A Nanobody Against a DUF4258 Domain, Followed Edit by Edit

The target is a DUF4258 domain-containing protein from Saganbacteria, and the binder is a nanobody, a single antibody domain that meets its target mainly through three loops, CDR1, CDR2 and CDR3. Residues are counted sequentially along each chain.

Target sequence: MLVYHPHAEKQLTERGIAKAEVERVINKPHQVLTTGIPGRQVAQKILSKGGKRFLYRVVYAIENTTKIVITAYRTSKIKKYLREVYNEG

Starting binder sequence: EVQLQESGGGLVQAGGSLRLSCAASGRTSIIDFMGWFRQAPGKEREFVAEISSDGSYIYYADSVKGRFTISRDNAKNTVYLQMNSLKPEDTAVYYCAAFNFEDGIYKYWGQGTQVTVSS

The predicted pose of the binder on its target:
């Protein structure tokens, strides 16, 4: 079950990120990064939008079986992250 | 490009209070969260608290919830940690840290400030 913190609602609107895109990242991420914060994760995935590739990152907390979206971010600077995926993966 | 400077550490008796400060400078516009971590000798660094840049999201570790309060002064680019009802178990070096979404991790760290709680 996916729930959005009020902060996330604001950030998604300001950054033009659709909840459907957030769902695609959270449900099948390319990577999940650990933050050293119990119950809090960062999922990331490369998605295409308008013929251009973007890295999406979603910060969320887990309570029982509920995922609470805290914020999301999108960047076209994916070259660095593609190297990290290949090197780690 | 982000510098963090902690202050406010010291020696305090159990049950007492301290207020830590963390001033951010440099490219502060890239900071999405600021937080506090701590490390006691021989232990791994652990999360304490974090606050979003607009102050709307605050999260605490269970061990400090109800005793510690994180807050910020946006005009000064400064984050505070009010520590009440201190216990000897709170003794550690406290680090201020900053998170930006481009890196996806807490990348920027202060040098730390010592907090010692005597019984």
């Amino acid at each position: 079950m996916l729930v959005y913190h009020p902060h996330a609602e604001k950030q998604l609107t300001e950054r033009g990120i659709a909840k459907a895109e957030v769902e695609r990242v959270i449900n099948k991420p390319h990577q999940v990064l650990t933050t050293g914060i119990p119950g809090r994760q960062v999922a990331q995935k490369i998605l295409s939008k308008g013929g251009k590739r973007f890295l999406y990152r979603v910060v969320y907390a887990i309570e029982n079986t509920t995922k609470i979206v805290i914020t999301a971010y999108r960047t076209s600077k994916i070259k660095k992250y593609l190297r990290e995926v290949y090197n780690e993966g | 490009e982000v510098q963090l400077q902690e202050s406010g550490g010291g020696l305090v008796q159990a049950g007492g209070s301290l207020r830590l400060s963390c001033a951010a400078s440099g490219r502060t516009s890239i900071i999405d969260f600021m937080g506090w971590f701590r490390q006691a000798p021989g232990k791994e660094r652990e999360f304490v608290a974090e606050i979003s840049s607009d102050g709307s999201y605050i999260y605490y570790a269970d061990s400090v919830k109800g005793r510690f309060t994180i807050s910020r002064d946006n005009a000064k680019n400064t984050v505070y940690l009010q520590m009440n009802s201190l216990k000897p178990e709170d003794t550690a070096v406290y680090y201020c840290a900053a998170f930006n979404f481009e890196d996806g991790i807490y990348k920027y760290w202060g040098q730390g400030t010592q907090v010692t709680v005597s019984s």

Nothing here was tested at the bench: the structures and the effects on binding all come from a model's predictions. Each mutant is built from the parent sequence, meaning the best design up to that point.

The first mutant carries tyrosine in place of Glu50 in CDR2, tyrosine in place of Phe99 and leucine in place of Asp103, the last two in CDR3. In the parent sequence, Glu50 packs against the target's Arg40 and forms a salt bridge with it. Phe99 only grazes the target's Val59, and Asp103 only grazes its Arg57. The combined change is predicted to hurt binding, so the parent sequence stays. The model gives no dependable placement for the new side chains. A likely contributor is position 50, where tyrosine has no negative charge to offer Arg40, but the edits came together and none can be singled out.

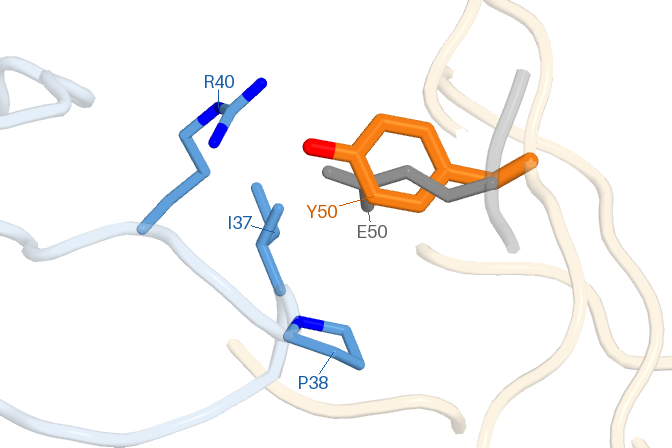
Close-up of tyrosine in place of Glu50, with the old side chain in gray, the new one in orange and the target's Ile37, Pro38 and Arg40 in blue. Only one of the repeated predictions is pictured each time, with dashes for its possible hydrogen bonds; only those that persist from model to model count as bonds in the text.

The next mutant works entirely in CDR2: alanine in place of Ser52, leucine in place of Tyr57 and isoleucine in place of Tyr59. Ser52 sits against the target's His7. Tyr57 covers the target's His5, His7 and Ile70. Tyr59 packs against the target's Ile37, and its side chain hydrogen-bonds to the backbone of Pro38. Swap in all three and the binder ends up, by prediction, a much weaker binder. The parent sequence is kept. No trustworthy pose comes with the result. Two aromatic rings, each with a polar hydroxyl, have become plain aliphatic chains, which probably costs contact with the histidines and the Pro38 backbone.

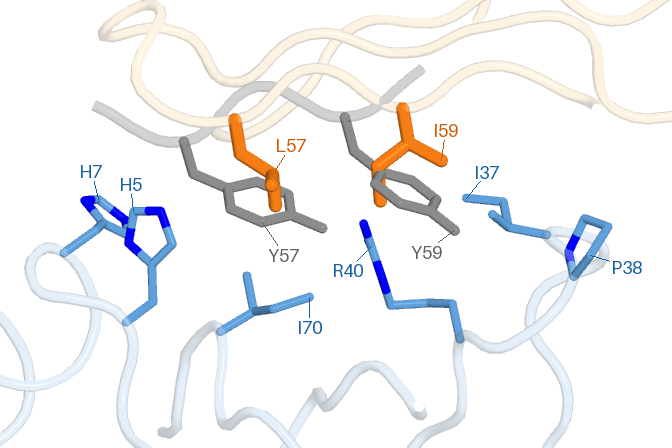
Close-up of leucine in place of Tyr57 and isoleucine in place of Tyr59, with the target's His5, His7, Ile37, Pro38, Arg40 and Ile70.

Another mutant makes a single edit, alanine in place of Ser52, the residue resting against the target's His7. This variant is predicted to bind about as strongly as the parent sequence, which therefore stays in place. Ala52 still rests against His7. Elsewhere, the backbone of the binder's Gly104 gains a hydrogen bond to the target's Tyr73, while Tyr57 loses its packing on His7 and Phe101 loses both its backbone hydrogen bond to Arg57 and its packing on Val59. The serine hydroxyl seems to matter little here, since the small side chain that replaces it keeps the same neighbor.

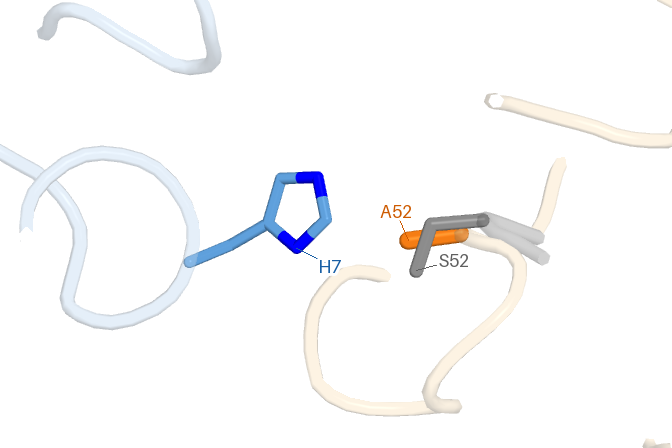
Close-up of alanine in place of Ser52, beside the target's His7.

Position 52 is edited again in a mutant with leucine in place of Ser52, asparagine in place of Asp103 and glutamate in place of Gly104. Ser52 touches the target's His7, Asp103 lies near its Arg57, and Gly104 makes only light contact with its Leu33, Val42 and Arg57. The triple change is predicted to hurt binding badly, and the parent sequence is retained. The new side chains have no reliable modelled position. One plausible problem is the large, charged glutamate that replaces a glycine next to the nonpolar Leu33 and Val42, though the other two edits may share the blame.

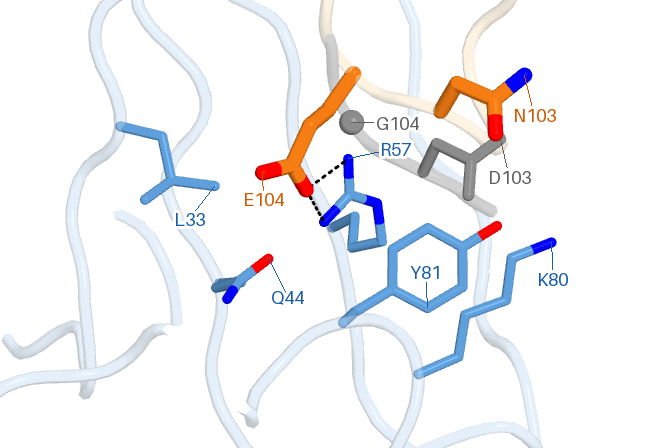
Close-up of glutamate in place of Gly104 and asparagine in place of Asp103, with the target's Leu33, Gln44, Arg57, Lys80 and Tyr81.

The following mutant has lysine in place of Phe33 in CDR1, methionine in place of Tyr57 and tryptophan in place of Gly104. Phe33 packs against the target's Arg40 and Ile70, Tyr57 against its His5, His7 and Ile70, and Gly104 skims its Leu33, Val42 and Arg57. Swap in this set and the binder is expected to end up a far weaker binder. The parent sequence does not change. With no confident structure to read, the cause can only be inferred: lysine brings a positive charge toward Arg40, which is also positive, and gives up an aromatic ring. The separate effects remain unknown.

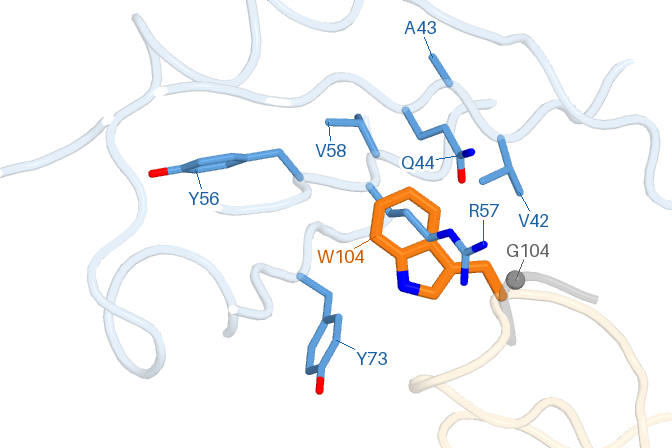
Close-up of tryptophan in place of Gly104, laid onto the earlier design's pose, with the target's Val42, Ala43, Gln44, Tyr56, Arg57, Val58 and Tyr73.

Next come alanine in place of Asp54, glutamine in place of Tyr57 and tyrosine in place of Gly104. Asp54, in CDR2, hydrogen-bonds to the target's His7 and forms a salt bridge with its Lys10. Tyr57 covers His5, His7 and Ile70, and Gly104 has its usual faint contacts with Leu33, Val42 and Arg57. The variant is predicted to bind much less strongly, and the parent sequence carries on. The model does not settle on a pose for the edited residues. Alanine has no charge to pair with Lys10, so losing that salt bridge is a reasonable suspect among the edits.

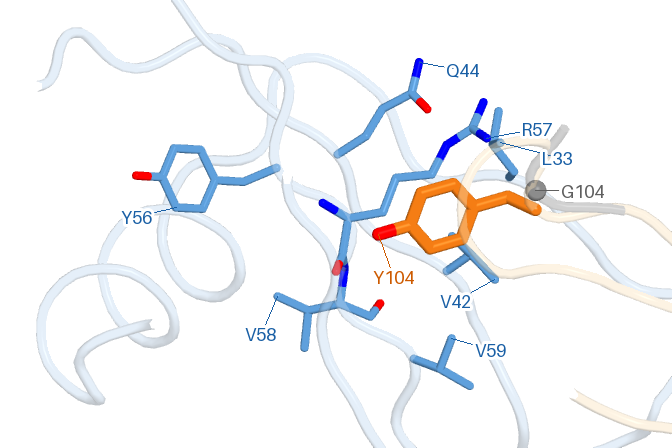
Close-up of tyrosine in place of Gly104, laid onto the earlier design's pose, with the target's Leu33, Val42, Gln44, Tyr56, Arg57, Val58 and Val59.

A further mutant puts threonine in place of Tyr57, phenylalanine in place of Glu102 and isoleucine in place of Tyr106. Tyr57 lies over the target's His5, His7 and Ile70. Glu102, in CDR3, hydrogen-bonds through its backbone to the target's Arg57 and Tyr81. Tyr106 packs against the target's Ile37. This combined change is predicted to hurt binding severely, leaving the parent sequence as it was. No new contacts can be read with confidence. Threonine is much smaller than tyrosine and has no ring, so it probably leaves His5, His7 and Ile70 poorly covered, but the mutant cannot separate that loss from the other two edits.

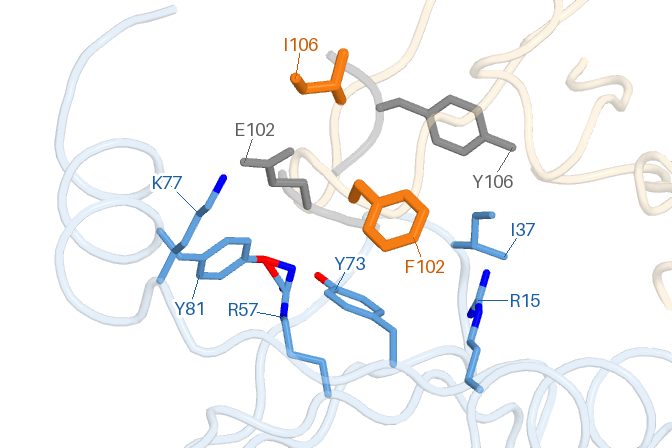
Close-up of phenylalanine in place of Glu102 and isoleucine in place of Tyr106, with the target's Arg15, Ile37, Arg57, Tyr73, Lys77 and Tyr81.

Now tryptophan replaces Phe33, arginine replaces Tyr57 and aspartate replaces Tyr59. In the parent sequence Phe33 meets the target's Arg40 and Ile70, Tyr57 meets His5, His7 and Ile70, and Tyr59 meets Ile37 and the backbone of Pro38. Swap in these residues and the binder ends up, according to the model's prediction, far weaker. The parent sequence remains in use. The mutant's interface is not predicted clearly. Aspartate at position 59 sets a charge beside the greasy Ile37 where an aromatic ring had been, a likely though unisolated cost.

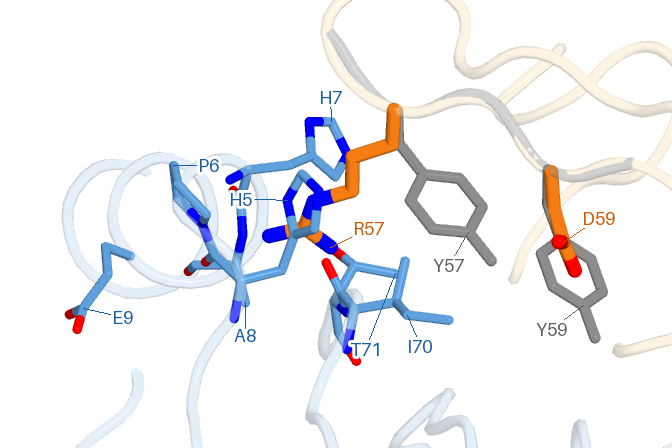
Close-up of arginine in place of Tyr57 and aspartate in place of Tyr59, laid onto the earlier design's pose, with the target's His5, Pro6, His7, Ala8, Glu9, Ile70 and Thr71.

A single edit then changes position 57 alone: glycine in place of Tyr57, the CDR2 residue that packs against the target's His5, His7 and Ile70. The variant is predicted to bind far less strongly, so the parent sequence is unchanged. No confident pose accompanies the prediction, but here nothing else was altered, and the loss belongs to this position. Glycine has no side chain, so it likely leaves the two histidines and the isoleucine without the cover that tyrosine provides.

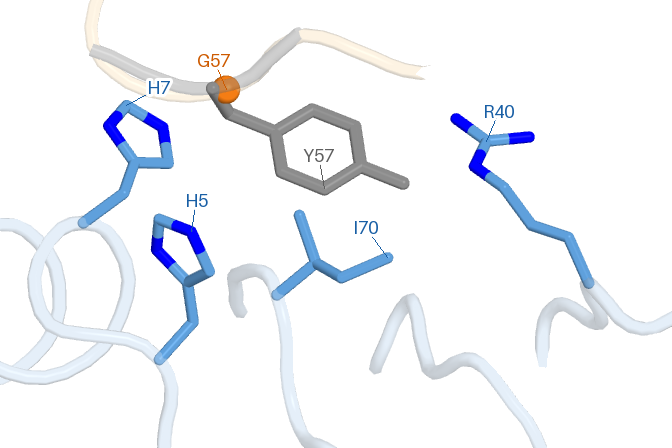
Close-up of glycine in place of Tyr57, laid onto the earlier design's pose, with the target's His5, His7, Arg40 and Ile70.

The next edits fall at the far end of CDR3: leucine in place of Glu102, glutamate in place of Asp103 and threonine in place of Lys107. Glu102 uses its backbone to hydrogen-bond to the target's Arg57 and Tyr81, Asp103 brushes Arg57, and Lys107 has no steady contact with the target. Together, the change is predicted to be neutral for binding, and the parent sequence holds its place. Leu102 keeps only slight contact with Arg57 and Tyr73. Glu103 forms a backbone hydrogen bond to Arg57 and a salt bridge with the target's Lys80, but its charge also sits near the target's Glu84, which is negative too. Elsewhere, Asp32 gains a hydrogen bond to Thr71 and Phe33 packs against that residue, while Ser56 loses its hydrogen bond to His7. Gains and losses appear to offset one another.

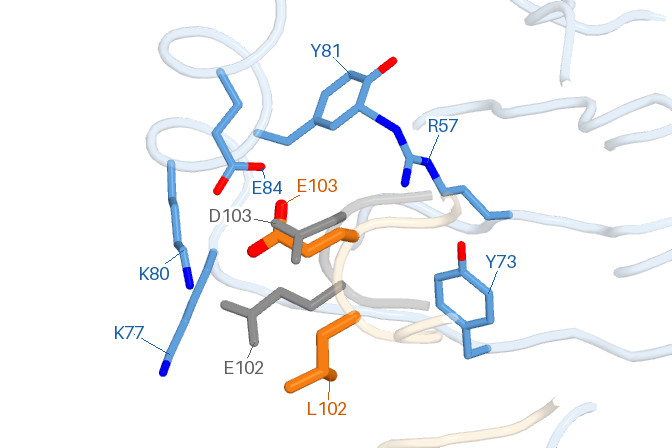
Close-up of glutamate in place of Asp103 and leucine in place of Glu102, with the target's Arg57, Tyr73, Lys77, Lys80, Tyr81 and Glu84.

Another mutant combines arginine in place of Ser52, glutamate in place of Asp54 and isoleucine in place of Phe101. Ser52 touches the target's His7. Asp54 hydrogen-bonds to His7 and pairs with Lys10. Phe101, in CDR3, packs against the target's Arg15, Val59, Thr71 and Tyr73, and its backbone hydrogen-bonds to Arg57. Swap in all three and the binder is predicted to end up much weaker. The parent sequence is kept once more. The modelled contacts are too uncertain to explain the drop. Glutamate preserves the negative charge at position 54, so loss of charge is not the answer there; a long, charged arginine in place of a small serine is one possible cause.

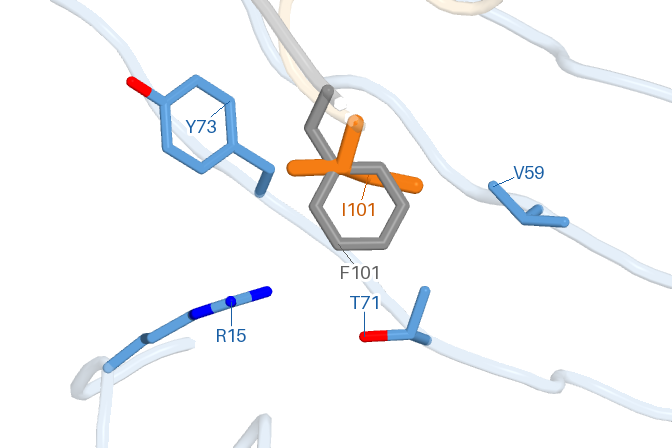
Close-up of isoleucine in place of Phe101, laid onto the earlier design's pose, with the target's Arg15, Val59, Thr71 and Tyr73.

Arginine in place of Ser52 returns, now with threonine in place of Phe33 and threonine in place of Ser56. Phe33 packs against the target's Arg40 and Ile70, Ser52 against His7, and Ser56 hydrogen-bonds to His7. The variant is predicted to bind far less strongly, and the parent sequence goes forward unaltered. Again there is no dependable pose. Threonine at position 33 is smaller than phenylalanine and lacks its ring, so weaker packing on Ile70 is a fair inference, but not an isolated one.

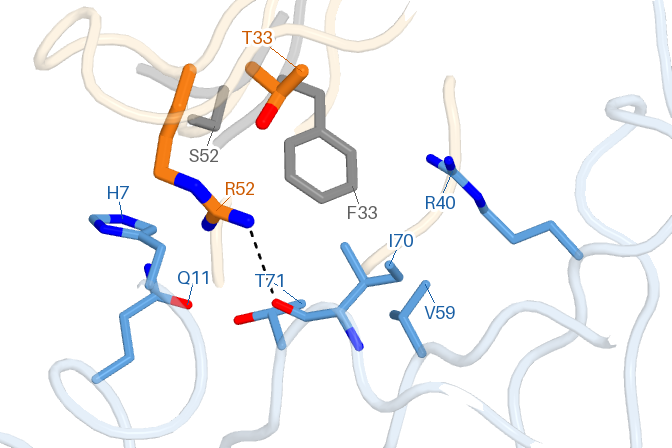
Close-up of arginine in place of Ser52 and threonine in place of Phe33, with the target's His7, Gln11, Arg40, Val59, Ile70 and Thr71.

Position 54 is next edited by itself, with lysine in place of Asp54, which hydrogen-bonds to the target's His7 and forms a salt bridge with its Lys10. The change is predicted to hurt binding greatly, and the parent sequence stands. Although the pose is unclear, the single edit ties the loss to this position. The likely reason is charge: lysine replaces attraction to Lys10 with repulsion.

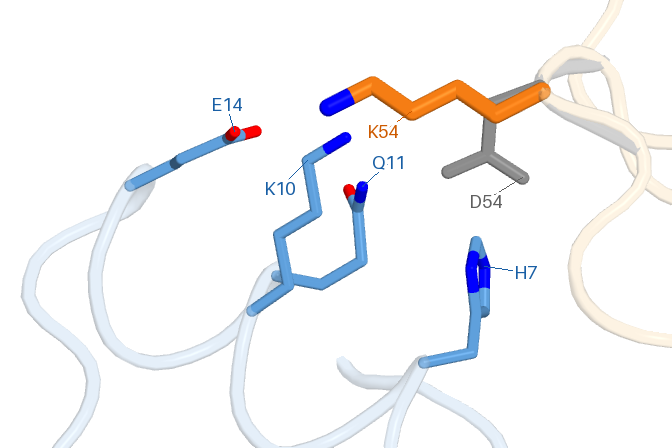
Close-up of lysine in place of Asp54, laid onto the earlier design's pose, with the target's His7, Lys10, Gln11 and Glu14.

The next mutant is all rings: tryptophan in place of Phe33, tyrosine in place of Asp54 and phenylalanine in place of Tyr57. The old residues meet Arg40 and Ile70 (Phe33), His7 and Lys10 (Asp54), and His5, His7 and Ile70 (Tyr57), all on the target. Swap in these aromatics and the binder ends up, in the model's prediction, a far weaker binder. The parent sequence is not replaced. No firm contacts are predicted. Tyrosine at position 54 cannot supply the negative charge that pairs with Lys10, which probably contributes, while the shares of the other two edits stay open.

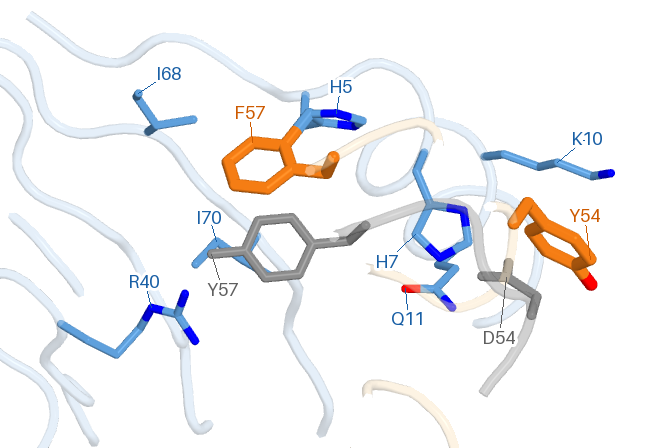
Close-up of phenylalanine in place of Tyr57 and tyrosine in place of Asp54, with the target's His5, His7, Lys10, Gln11, Arg40, Ile68 and Ile70.

The edits now return to CDR3, with proline in place of Glu102, glutamine in place of Asp103 and alanine in place of Gly104. Glu102 makes backbone hydrogen bonds to the target's Arg57 and Tyr81, Asp103 lightly touches Arg57, and Gly104 lightly touches Leu33, Val42 and Arg57. The variant is predicted to bind more strongly, and it becomes the new parent sequence. Pro102 keeps the backbone hydrogen bond to Arg57 and packs against Tyr73, Thr75 and Tyr81. Gln103 hydrogen-bonds to Tyr73 through its backbone and lies against Glu84, and Ala104 packs against Arg57. Phe101 gives up its backbone hydrogen bond to Arg57 and its packing on Val59. The nonpolar proline likely suits the tyrosines better than a charged glutamate, though the gain belongs to the three edits jointly.

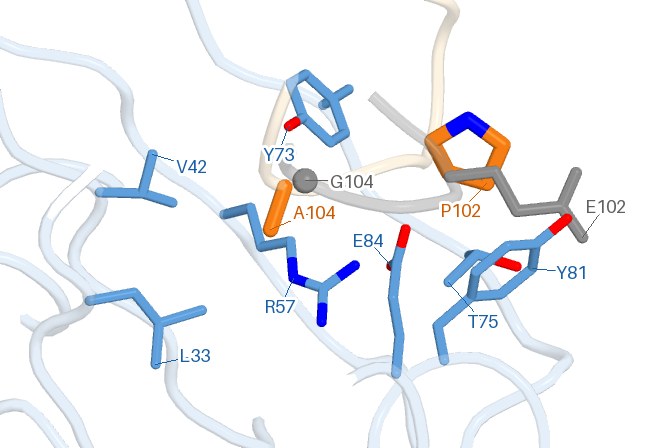
Close-up of proline in place of Glu102 and alanine in place of Gly104, with the target's Leu33, Val42, Arg57, Tyr73, Thr75, Tyr81 and Glu84.

On this new parent sequence, aspartate replaces Glu50, proline replaces Phe101 and aspartate replaces Gln103. Glu50 forms a salt bridge with the target's Arg40, Phe101 packs against Arg15 and Tyr73, and Gln103 has its backbone hydrogen bond to Tyr73 and its contact with Glu84. The combined change is predicted to help binding, and this mutant becomes the parent sequence. Asp50 keeps the salt bridge, Pro101 keeps its packing, and Asp103 keeps the backbone hydrogen bond, although its charge now sits near the like charge of Glu84. Asp32 also gains hydrogen bonds to His7 and Thr71, and Asp54 packs against His7. These gains in CDR1 and CDR2 may account for the improvement, but the contacts do not show which edit brings them about.

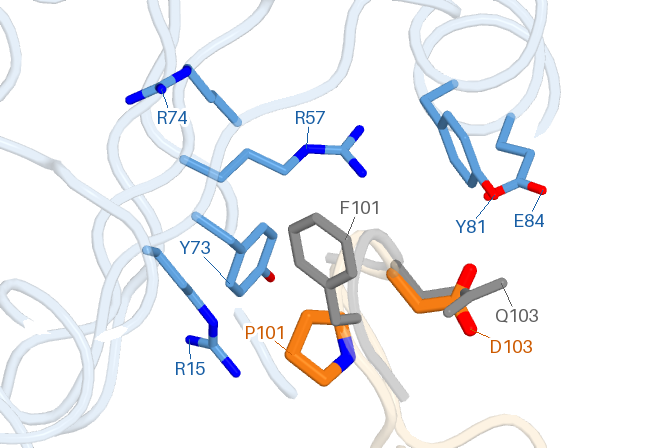
Close-up of aspartate in place of Gln103 and proline in place of Phe101, with the target's Arg15, Arg57, Tyr73, Arg74, Tyr81 and Glu84.

The next mutant has histidine in place of Phe33, glycine in place of Ser52 and glycine in place of Ser53. Phe33 now packs against the target's His7 and Ile70, Ser52 lies against His7, and Ser53 just reaches it. Swap in this trio and the binder is predicted to end up far weaker, so the parent sequence remains. The new residues cannot be placed with confidence. Histidine is more polar than phenylalanine and probably a poorer partner for Ile70, but the two glycines may also matter.

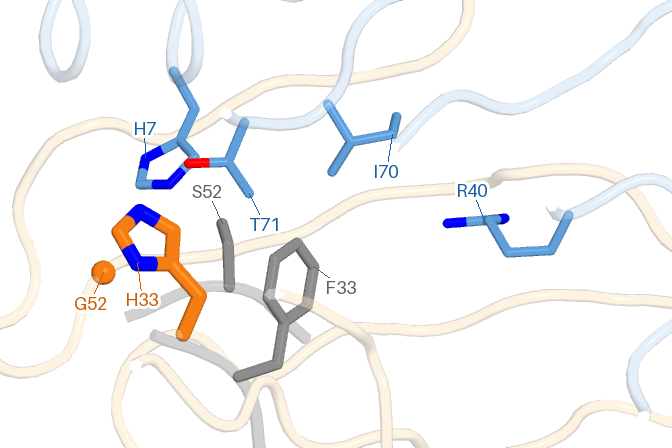
Close-up of histidine in place of Phe33 and glycine in place of Ser52, with the target's His7, Arg40, Ile70 and Thr71.

A mutant with one edit in CDR1 follows, glutamate in place of Asp32, which hydrogen-bonds to the target's His7 and Thr71. The variant is predicted to bind much more strongly, and it becomes the parent sequence. Glu32 keeps both hydrogen bonds, packs against His7, Gln11 and Thr71, and forms a salt bridge with Arg15. Nearby, Phe33 packs against Thr71, Asp54 regains its salt bridge with Lys10 while losing its packing on His7, and Tyr57 hydrogen-bonds to Arg40. Glutamate carries the same charge as aspartate on a longer side chain, which likely lets it engage more of this surface.

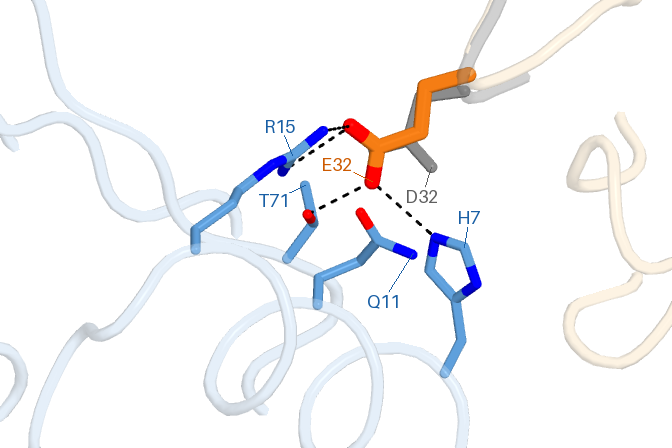
Close-up of glutamate in place of Asp32, with the target's His7, Gln11, Arg15 and Thr71.

This last mutant is the best design overall, and it is predicted to bind far more strongly than the starting one. It differs from the start by Glu32, Asp50, Pro101, Pro102 and Ala104; position 103 passed through glutamine and returned to aspartate.

Final binder sequence: EVQLQESGGGLVQAGGSLRLSCAASGRTSIIEFMGWFRQAPGKEREFVADISSDGSYIYYADSVKGRFTISRDNAKNTVYLQMNSLKPEDTAVYYCAAFNPPDAIYKYWGQGTQVTVSS

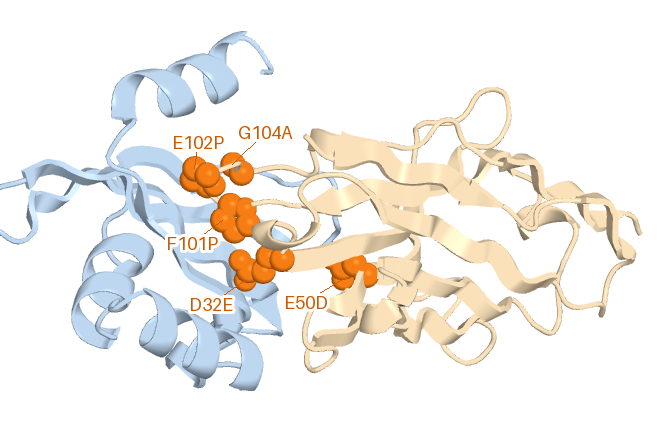
The whole final complex, with the target in pale blue, the binder in pale orange and the side chains that differ from the start shown as orange spheres.

Taken together, the predictions favor a binder that places negative charge against this target's basic patches. At position 32, glutamate is favored over aspartate beside His7, Arg15 and Thr71. At position 54, aspartate serves His7 and Lys10; lysine alone is predicted to be very costly, and alanine, glutamate and tyrosine appear only in weaker combinations. At position 50, an acid able to pair with Arg40 looks suitable, whether glutamate or aspartate.

The predictions also favor aromatic cover. Tyr57 matters clearly, since glycine alone brings a large predicted loss, and every other replacement tried there sits in a much weaker mutant. Phe33, Tyr59 and Tyr106 are best kept as they are, more tentatively, because their replacements were never tried alone. Position 52 wants something small: alanine is tolerated, while leucine, arginine and glycine occur only in losing combinations.

In CDR3, the model favors prolines at 101 and 102 and a small alanine at 104, against a surface that includes Arg57 and Tyr73, though these came in groups. Larger residues at 104 appear only in weaker mutants. Position 103 is more permissive, with aspartate and glutamine both found in improved designs. What to avoid, above all, is positive charge facing Lys10 and the loss of the ring at position 57.